# Side-chain preferences at a minibinder interface with a WGR domain-containing protein

The binding site on the WGR domain-containing protein from Marinobacter posed a problem of mixed chemistry: a binder had to cover exposed hydrophobic side chains while accommodating the arginines and glutamate among them. All structures and binding outcomes described here were predicted, not measured.

Target sequence: MKLHYFHGRSPLHSLVLWQGKRRLELHIKKVSGGIWSVLVLAGGPDGQPDVTRCRGPYPDREKAEAALRQLAGNLLEQGYSPSRDEPVQWTVCAQRLARDLRQQAEANQGHYRFDPEQPEPTL

Starting minibinder, 63 residues: NSSEEELEWLMDLFEMMLESILRKNGSISEEEKRQLRRIMRKLFREYGVIEEFERAWDYVFGQ

The predicted pose of the binder on its target:
Amino acid sequence: MKLHYFHGRSPLHSLVLWQGKRRLELHIKKVSGGIWSVLVLAGGPDGQPDVTRCRGPYPDREKAEAALRQLAGNLLEQGYSPSRDEPVQWTVCAQRLARDLRQQAEANQGHYRFDPEQPEPTL
Amino acid sequence: NSSEEELEWLMDLFEMMLESILRKNGSISEEEKRQLRRIMRKLFREYGVIEEFERAWDYVFGQ
Repeated sequence: MKLHYFHGRSPLHSLVLWQGKRRLELHIKKVSGGIWSVLVLAGGPDGQPDVTRCRGPYPDREKAEAALRQLAGNLLEQGYSPSRDEPVQWTVCAQRLARDLRQQAEANQGHYRFDPEQPEPTL
Repeated sequence: NSSEEELEWLMDLFEMMLESILRKNGSISEEEKRQLRRIMRKLFREYGVIEEFERAWDYVFGQ
């Protein structure tokens, strides 16, 4: 198996995935200096997300991107279908969540809870 | 050119799913390989680049 075939390093800022009528939007957001997060928003085809999750903190964009890629690969394996649709439906929600994380990071001196070993709840 | 960007995006997705499988087990079973191929063939076909996928598949998993 020749994994070096994959030299593509196209920046990945966001990704939209679907499983049936379940929409996911993945976003990379800078929370503050040296603090990056991957946001996971999930819900029906219309309205606001009914599940929000975050992963982080990551020290730089490259590590957040690697985390997004890992999550996306797992979701593809679970049967989610990717889409090139722009992730505009929940962009405002993602911005508000990033702002909330910044407030938490400032209050907790950059600490916020993330546990990648926890099973993902139903998305 | 948007068609080249689409192909890069599709190749990234192929890598993402393969890396997810490998991360779990360190290898890929024949059933996992069939699932990966089925999912990626459908996706690349939707974008009209199935031949590009088959070449990448043969390179990655071939001799």

The binder's first helix supplied most of the interface, while its second reached target Pro82 and Arg84 and its third covered the target's N-terminal segment. Each mutant was made from and compared with the parent sequence, meaning the best design up to that point.

## Helix 1 along target Glu77 and Arg84

With W9F/M17Y/K24R in place, the binder was predicted to bind better, and this mutant became the parent sequence. Binder Phe9 kept tryptophan's contacts with target Leu15, Pro82, Ser83 and Arg84, suggesting that a single ring sufficed. Tyr17 lay against target Leu76 and Glu77, as methionine had. Arg24 retained the salt bridge to target Glu77 but lost lysine's hydrogen bond to Asn74, which gained one from binder Ser20. No single substitution could be credited.

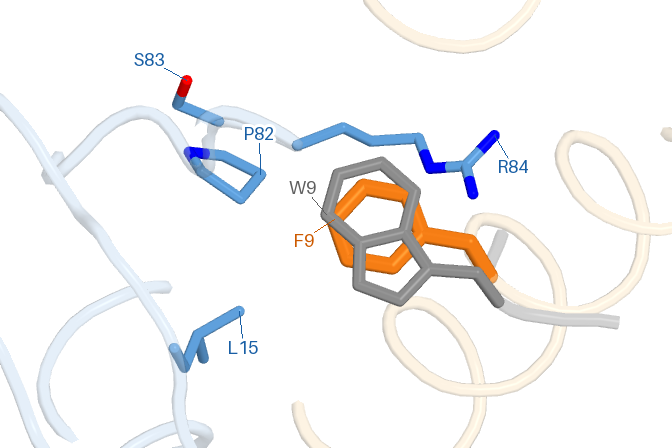
W9F beside target Leu15, Pro82, Ser83 and Arg84, with the old side chain gray, the new one orange and target residues blue. Each close-up shows one of several predicted models, with close polar atoms joined by dashes; the discussion ignores those that don't recur across predictions.

In models of the complex, E5R/E6K/R24Q bound far less favorably than the parent sequence. No reliable binding arrangement emerged, so explanations for this and similar results rested on the parent's contacts. Binder Glu6 had rested on target Arg84, with Glu5 grazing it, so two new cations there may have been repelled. Neutral Gln24 also could not keep the salt bridge to target Glu77.

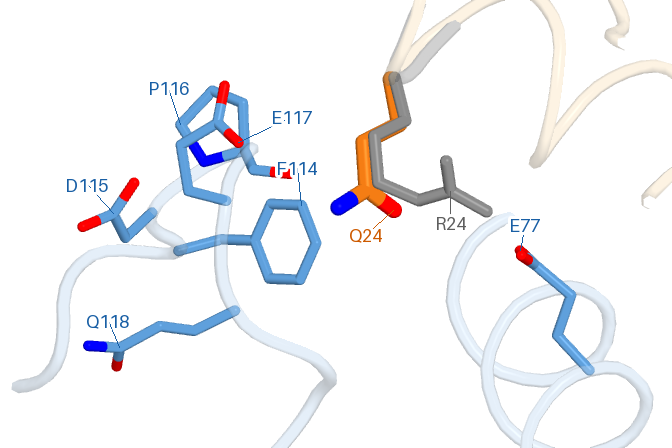
R24Q, laid onto the parent's pose, with target Glu77 and Phe114 through Gln118.

## The middle of helix 1 and its flanks

The computed affinity of M11V/M16W declined sharply. Binder Met11 had contacted target Tyr5, and Met16 had fitted against Leu12 and Arg69. A rigid indole may have been too bulky to replace flexible methionine, while valine offered less reach and a weaker preference for helices.

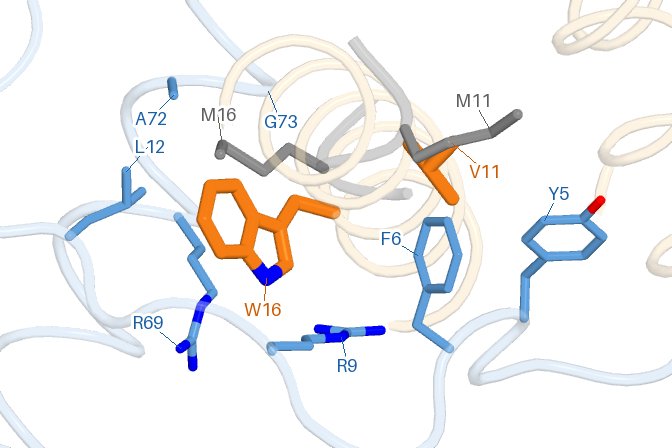
M16W and M11V near target Tyr5, Phe6, Leu12 and Arg69.

M16F/Y17F/Y59D was predicted to be a severe impairment, with no dependable placement on the target. It again put a ring at binder position 16 and removed the Tyr17 hydroxyl near target Glu77. In helix 3, a short aspartate was unlikely to replace Tyr59, which had covered target Lys2, His4 and Tyr5 and hydrogen-bonded to His4.

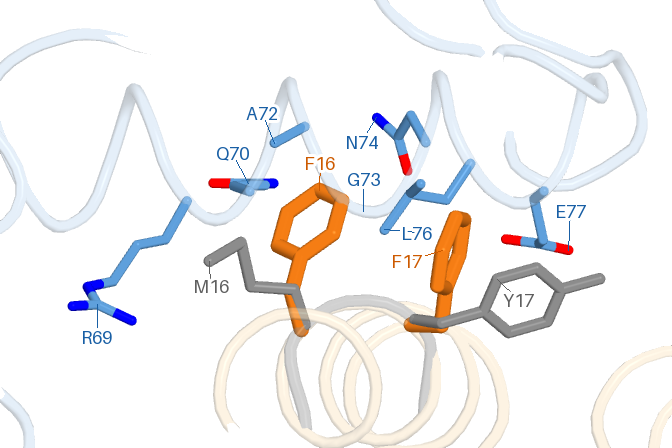
M16F and Y17F, overlaid on the parent's pose, with target Arg69, Ala72, Leu76 and Glu77.

The Y17R/F61I mutant was expected to bind much more loosely. Binder Tyr17 had lain over target Leu76 and Glu77, and Phe61 against Met1. Although arginine could in principle pair with Glu77, the complex was left undefined, perhaps because both aromatic surfaces were lost.

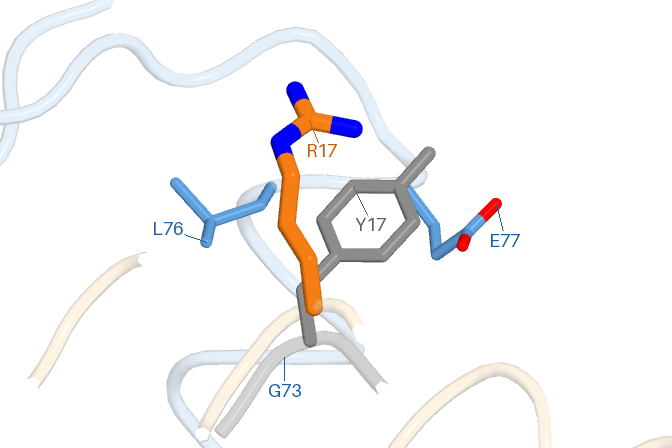
Y17R beside target Gly73, Leu76 and Glu77.

Versus the parent sequence, E6N/I21V was predicted to bind better and was carried forward. Binder Asn6 only brushed target Arg84, where glutamate had made fuller contact, and the smaller Val21 stayed against target Glu77. Binder Met11 gained contact with target Phe6, while the Glu15 contact with target Arg9 and a Ser20 hydrogen bond to target Asn74 disappeared. These shifts did not readily explain the gain.

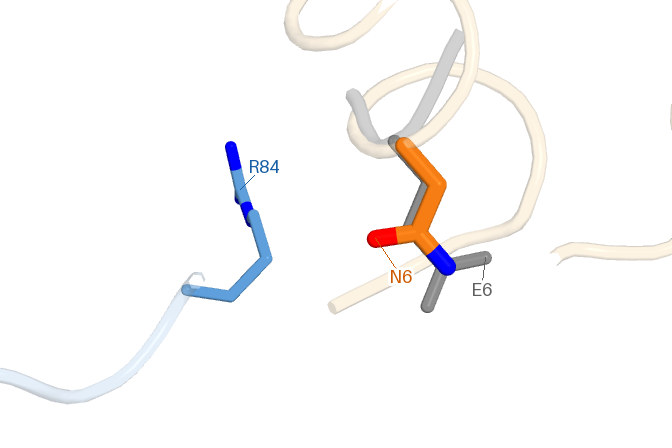
E6N beside target Arg84.

With Y17F/E19Q/S20T in place, modelled binding was far worse and lacked a settled geometry. Besides removing the Tyr17 hydroxyl, the mutant gave up the salt bridge from binder Glu19 to target Arg9. Binder Ser20 had nestled against target Gly73, hydrogen-bonding to the Asn74 backbone and Glu77, and threonine's extra methyl may have crowded this close approach.

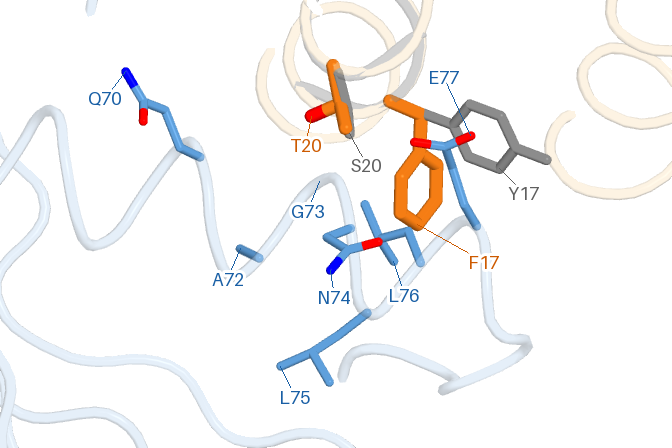
S20T and Y17F, laid onto the parent's pose, with target Gly73, Asn74, Leu76 and Glu77.

In the modelled complex, L13F/M16W bound much less favorably, without a trustworthy orientation. Binder Leu13 had touched target Leu76 and Pro82, and Met16 had lain along Arg69. This third setback with an aromatic residue at position 16 suggested limited room, although that substitution was never made alone.

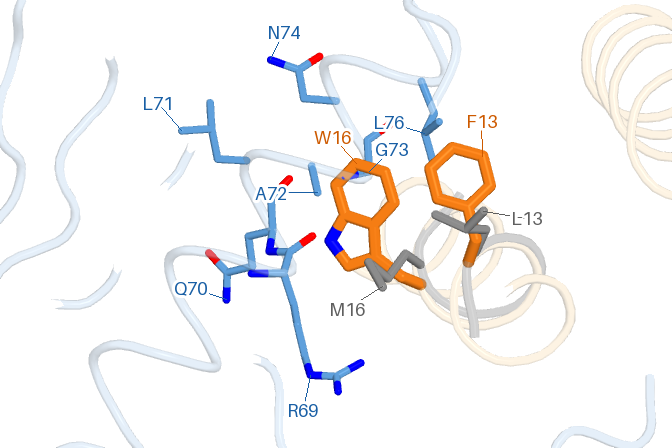
M16W and L13F, overlaid on the parent's pose, with target Arg69, Ala72, Gly73 and Leu76.

## The Leu15–Pro82 patch and the target's N-terminal segment

The computed affinity of L13M/E46R improved greatly, and it became the parent sequence. Binder Met13 kept leucine's contacts with target Leu76 and Pro82 and also reached Leu15, plausibly because its longer, unbranched chain followed the hydrophobic surface. In helix 2, Arg46 skimmed target Ser81 through Ser83, whereas glutamate had made no steady contact. Target Arg84 gained a salt bridge from binder Glu5 and a backbone hydrogen bond from Tyr47, and binder Leu18 reached target Phe6. The contributions of the two substitutions could not be separated.

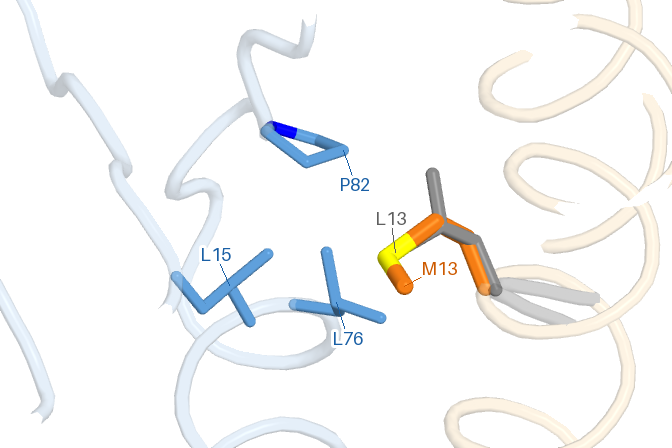
L13M among target Leu15, Leu76 and Pro82.

E5D/A56R was predicted to make little difference and was not retained. The shorter binder Asp5 lost the salt bridge to target Arg84, while Arg56 rested on target Tyr5 as alanine had. Binder Leu18 lost contact with target Phe6, and Tyr59 its hydrogen bond to His4, so these interactions seemed dispensable or compensated.

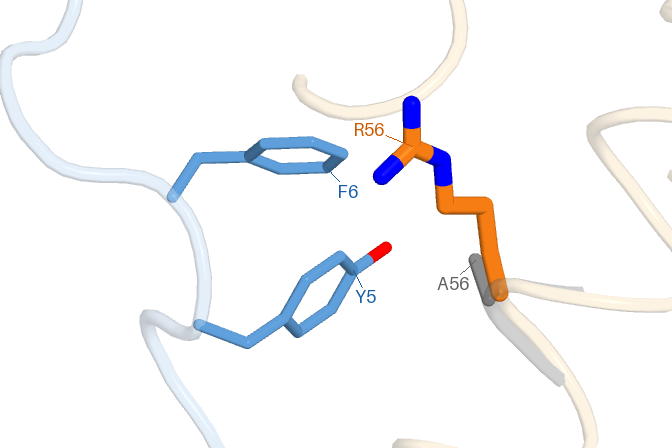
A56R beside target Tyr5 and Phe6.

The N6Q/E15R mutant was expected to bind about as tightly as the parent sequence, which was kept. Binder Asn6, by now hydrogen-bonded to target Arg84, gave way to a glutamine that simply leaned on it. Arg15 still contacted target Phe6 but replaced a salt bridge to Arg9 with a nearby like charge. Binder Met11 and Met13 also lost some packing, leaving the neutral result unexplained.

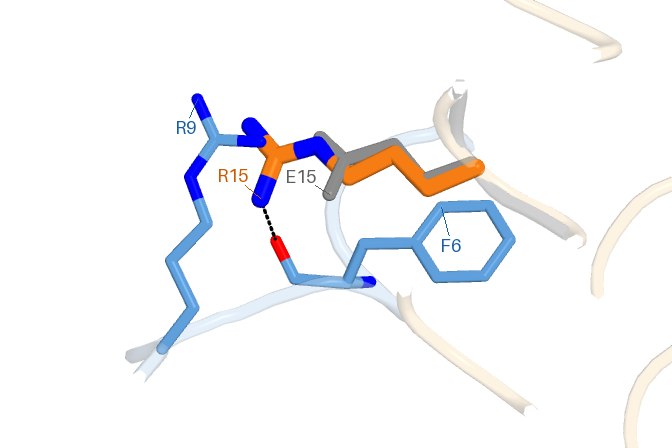
E15R beside target Phe6 and Arg9.

Versus the parent sequence, F9D/D12A/E15I was predicted to bind far worse, with no well-defined complex. Binder Asp9 put a charge where a ring had covered target Leu15 and Pro82, probably a costly place to shed water. The other substitutions removed salt bridges from binder Asp12 and Glu15 to target Arg69 and Arg9, respectively.

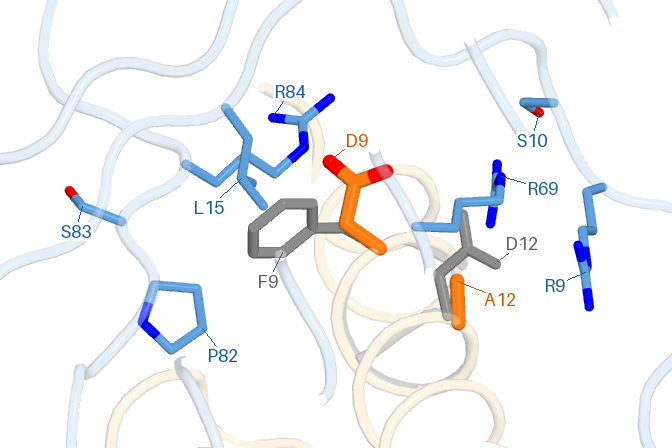
F9D and D12A, laid onto the parent's pose, with target Leu15, Arg69, Pro82 and Arg84.

With F9M/E19Q/V60T in place, predicted binding was worse. Of the ring's target partners, binder Met9 kept only Pro82, and Gln19 lost the salt bridge to target Arg9. Binder Thr60 preserved the backbone hydrogen bond to target Lys2 but contacted Met1 instead of Tyr5 and Phe6. Thinner coverage of both hydrophobic patches may have contributed.

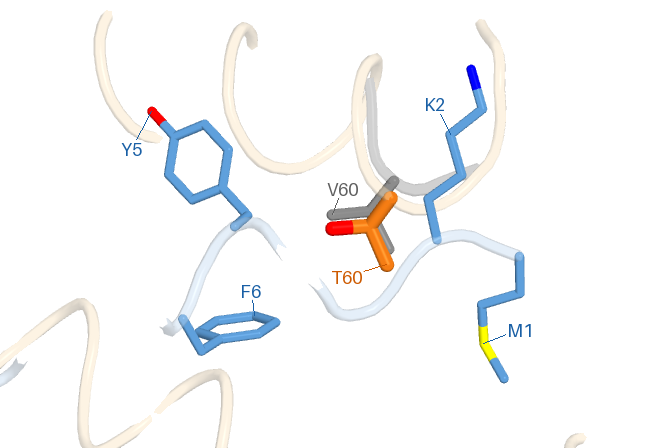
V60T among target Met1, Lys2, Tyr5 and Phe6.

## Helix 1 core and rim positions

In models of the complex, E19L/L22P bound far less favorably and could not be placed with confidence. Leucine removed the charge pairing of binder Glu19 with target Arg9. Proline, lacking a backbone hydrogen-bond donor, probably distorted helix 1 where Leu22 had met target Met1 and Leu3.

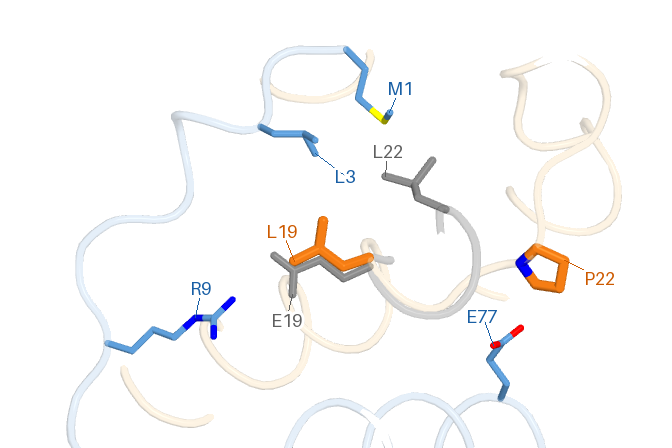
E19L and L22P, overlaid on the parent's pose, with target Met1, Leu3, Arg9 and Glu77.

The computed affinity of M13R/Q35F fell steeply, leaving the bound geometry uncertain. Binder Met13 had occupied the nonpolar patch of target Leu15, Leu76 and Pro82, where burying arginine would likely be costly. Binder Gln35 in helix 2 had only grazed target Glu77, although an effect of phenylalanine could not be excluded.

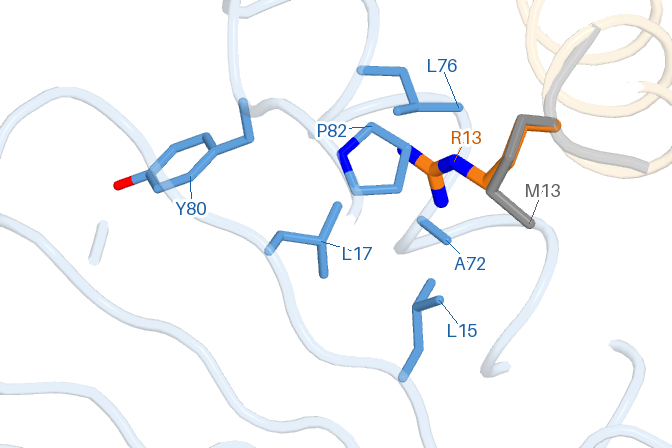
M13R, laid onto the parent's pose, with target Leu15, Leu76, Tyr80 and Pro82.

E8I/F9V/R23H was predicted to be a major impairment, with no reliable docking arrangement. Valine was probably too small to span target Leu15 and Pro82 through Arg84 as binder Phe9 had. Binder Glu8 had scarcely met target Ser10, while the shorter His23 may have forfeited arginine's contact with target Gln70.

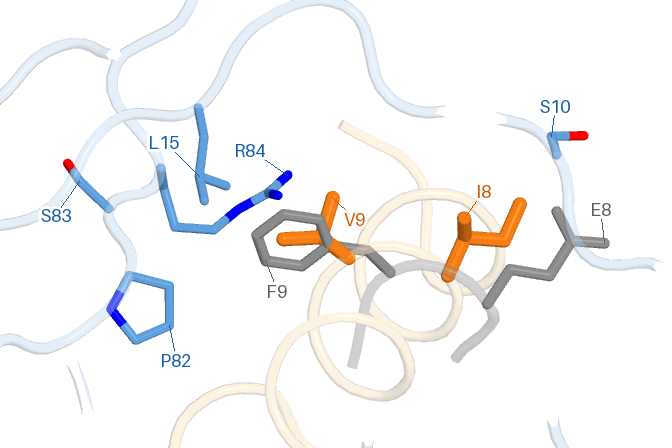
F9V and E8I near target Ser10, Leu15, Pro82 and Arg84.

## The interface as a whole

The best design was the L13M/E46R mutant, which carried E6N/W9F/L13M/M17Y/I21V/K24R/E46R relative to the start. It had a confidently modelled interface and was predicted to bind far better than the starting minibinder.

Final sequence: NSSEENLEFLMDMFEMYLESVLRRNGSISEEEKRQLRRIMRKLFRRYGVIEEFERAWDYVFGQ

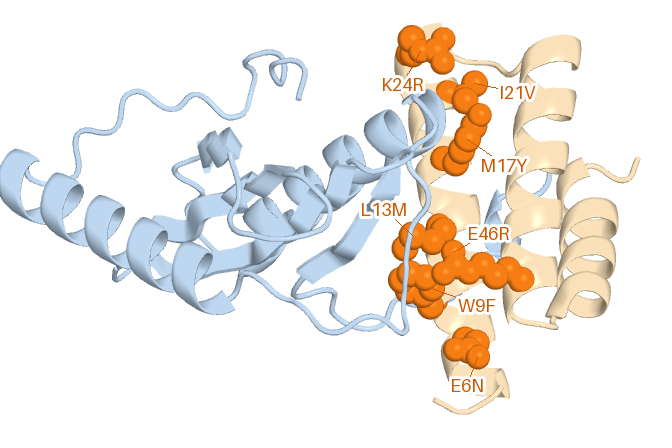
The final complex, with the target pale blue, the binder pale orange and side chains that differ from the start as orange spheres.

Because substitutions always came in groups, preferences at individual positions remained inferences. The predictions favored an aromatic ring at binder position 9 and a flexible hydrophobe, notably methionine, at 13, together covering target Leu15, Leu76 and Pro82. They also favored slender Met16, Tyr17 and small, hydrogen-bonding Ser20 along the target helix. Binder Leu18, Leu22, Tyr59, Val60 and Phe61 supplied nonpolar cover for the target's N-terminal segment.

Around this core, the favored designs paired binder Asp12 and Glu19 with target Arg69 and Arg9, and a cation at 24 with target Glu77, while binder positions 5, 6, 15 and 56 tolerated some variation. The predictions disfavored mutants with rings at 16, charges at 9 or 13, nonaromatic residues at 9, paired cations facing target Arg84, or proline within helix 1.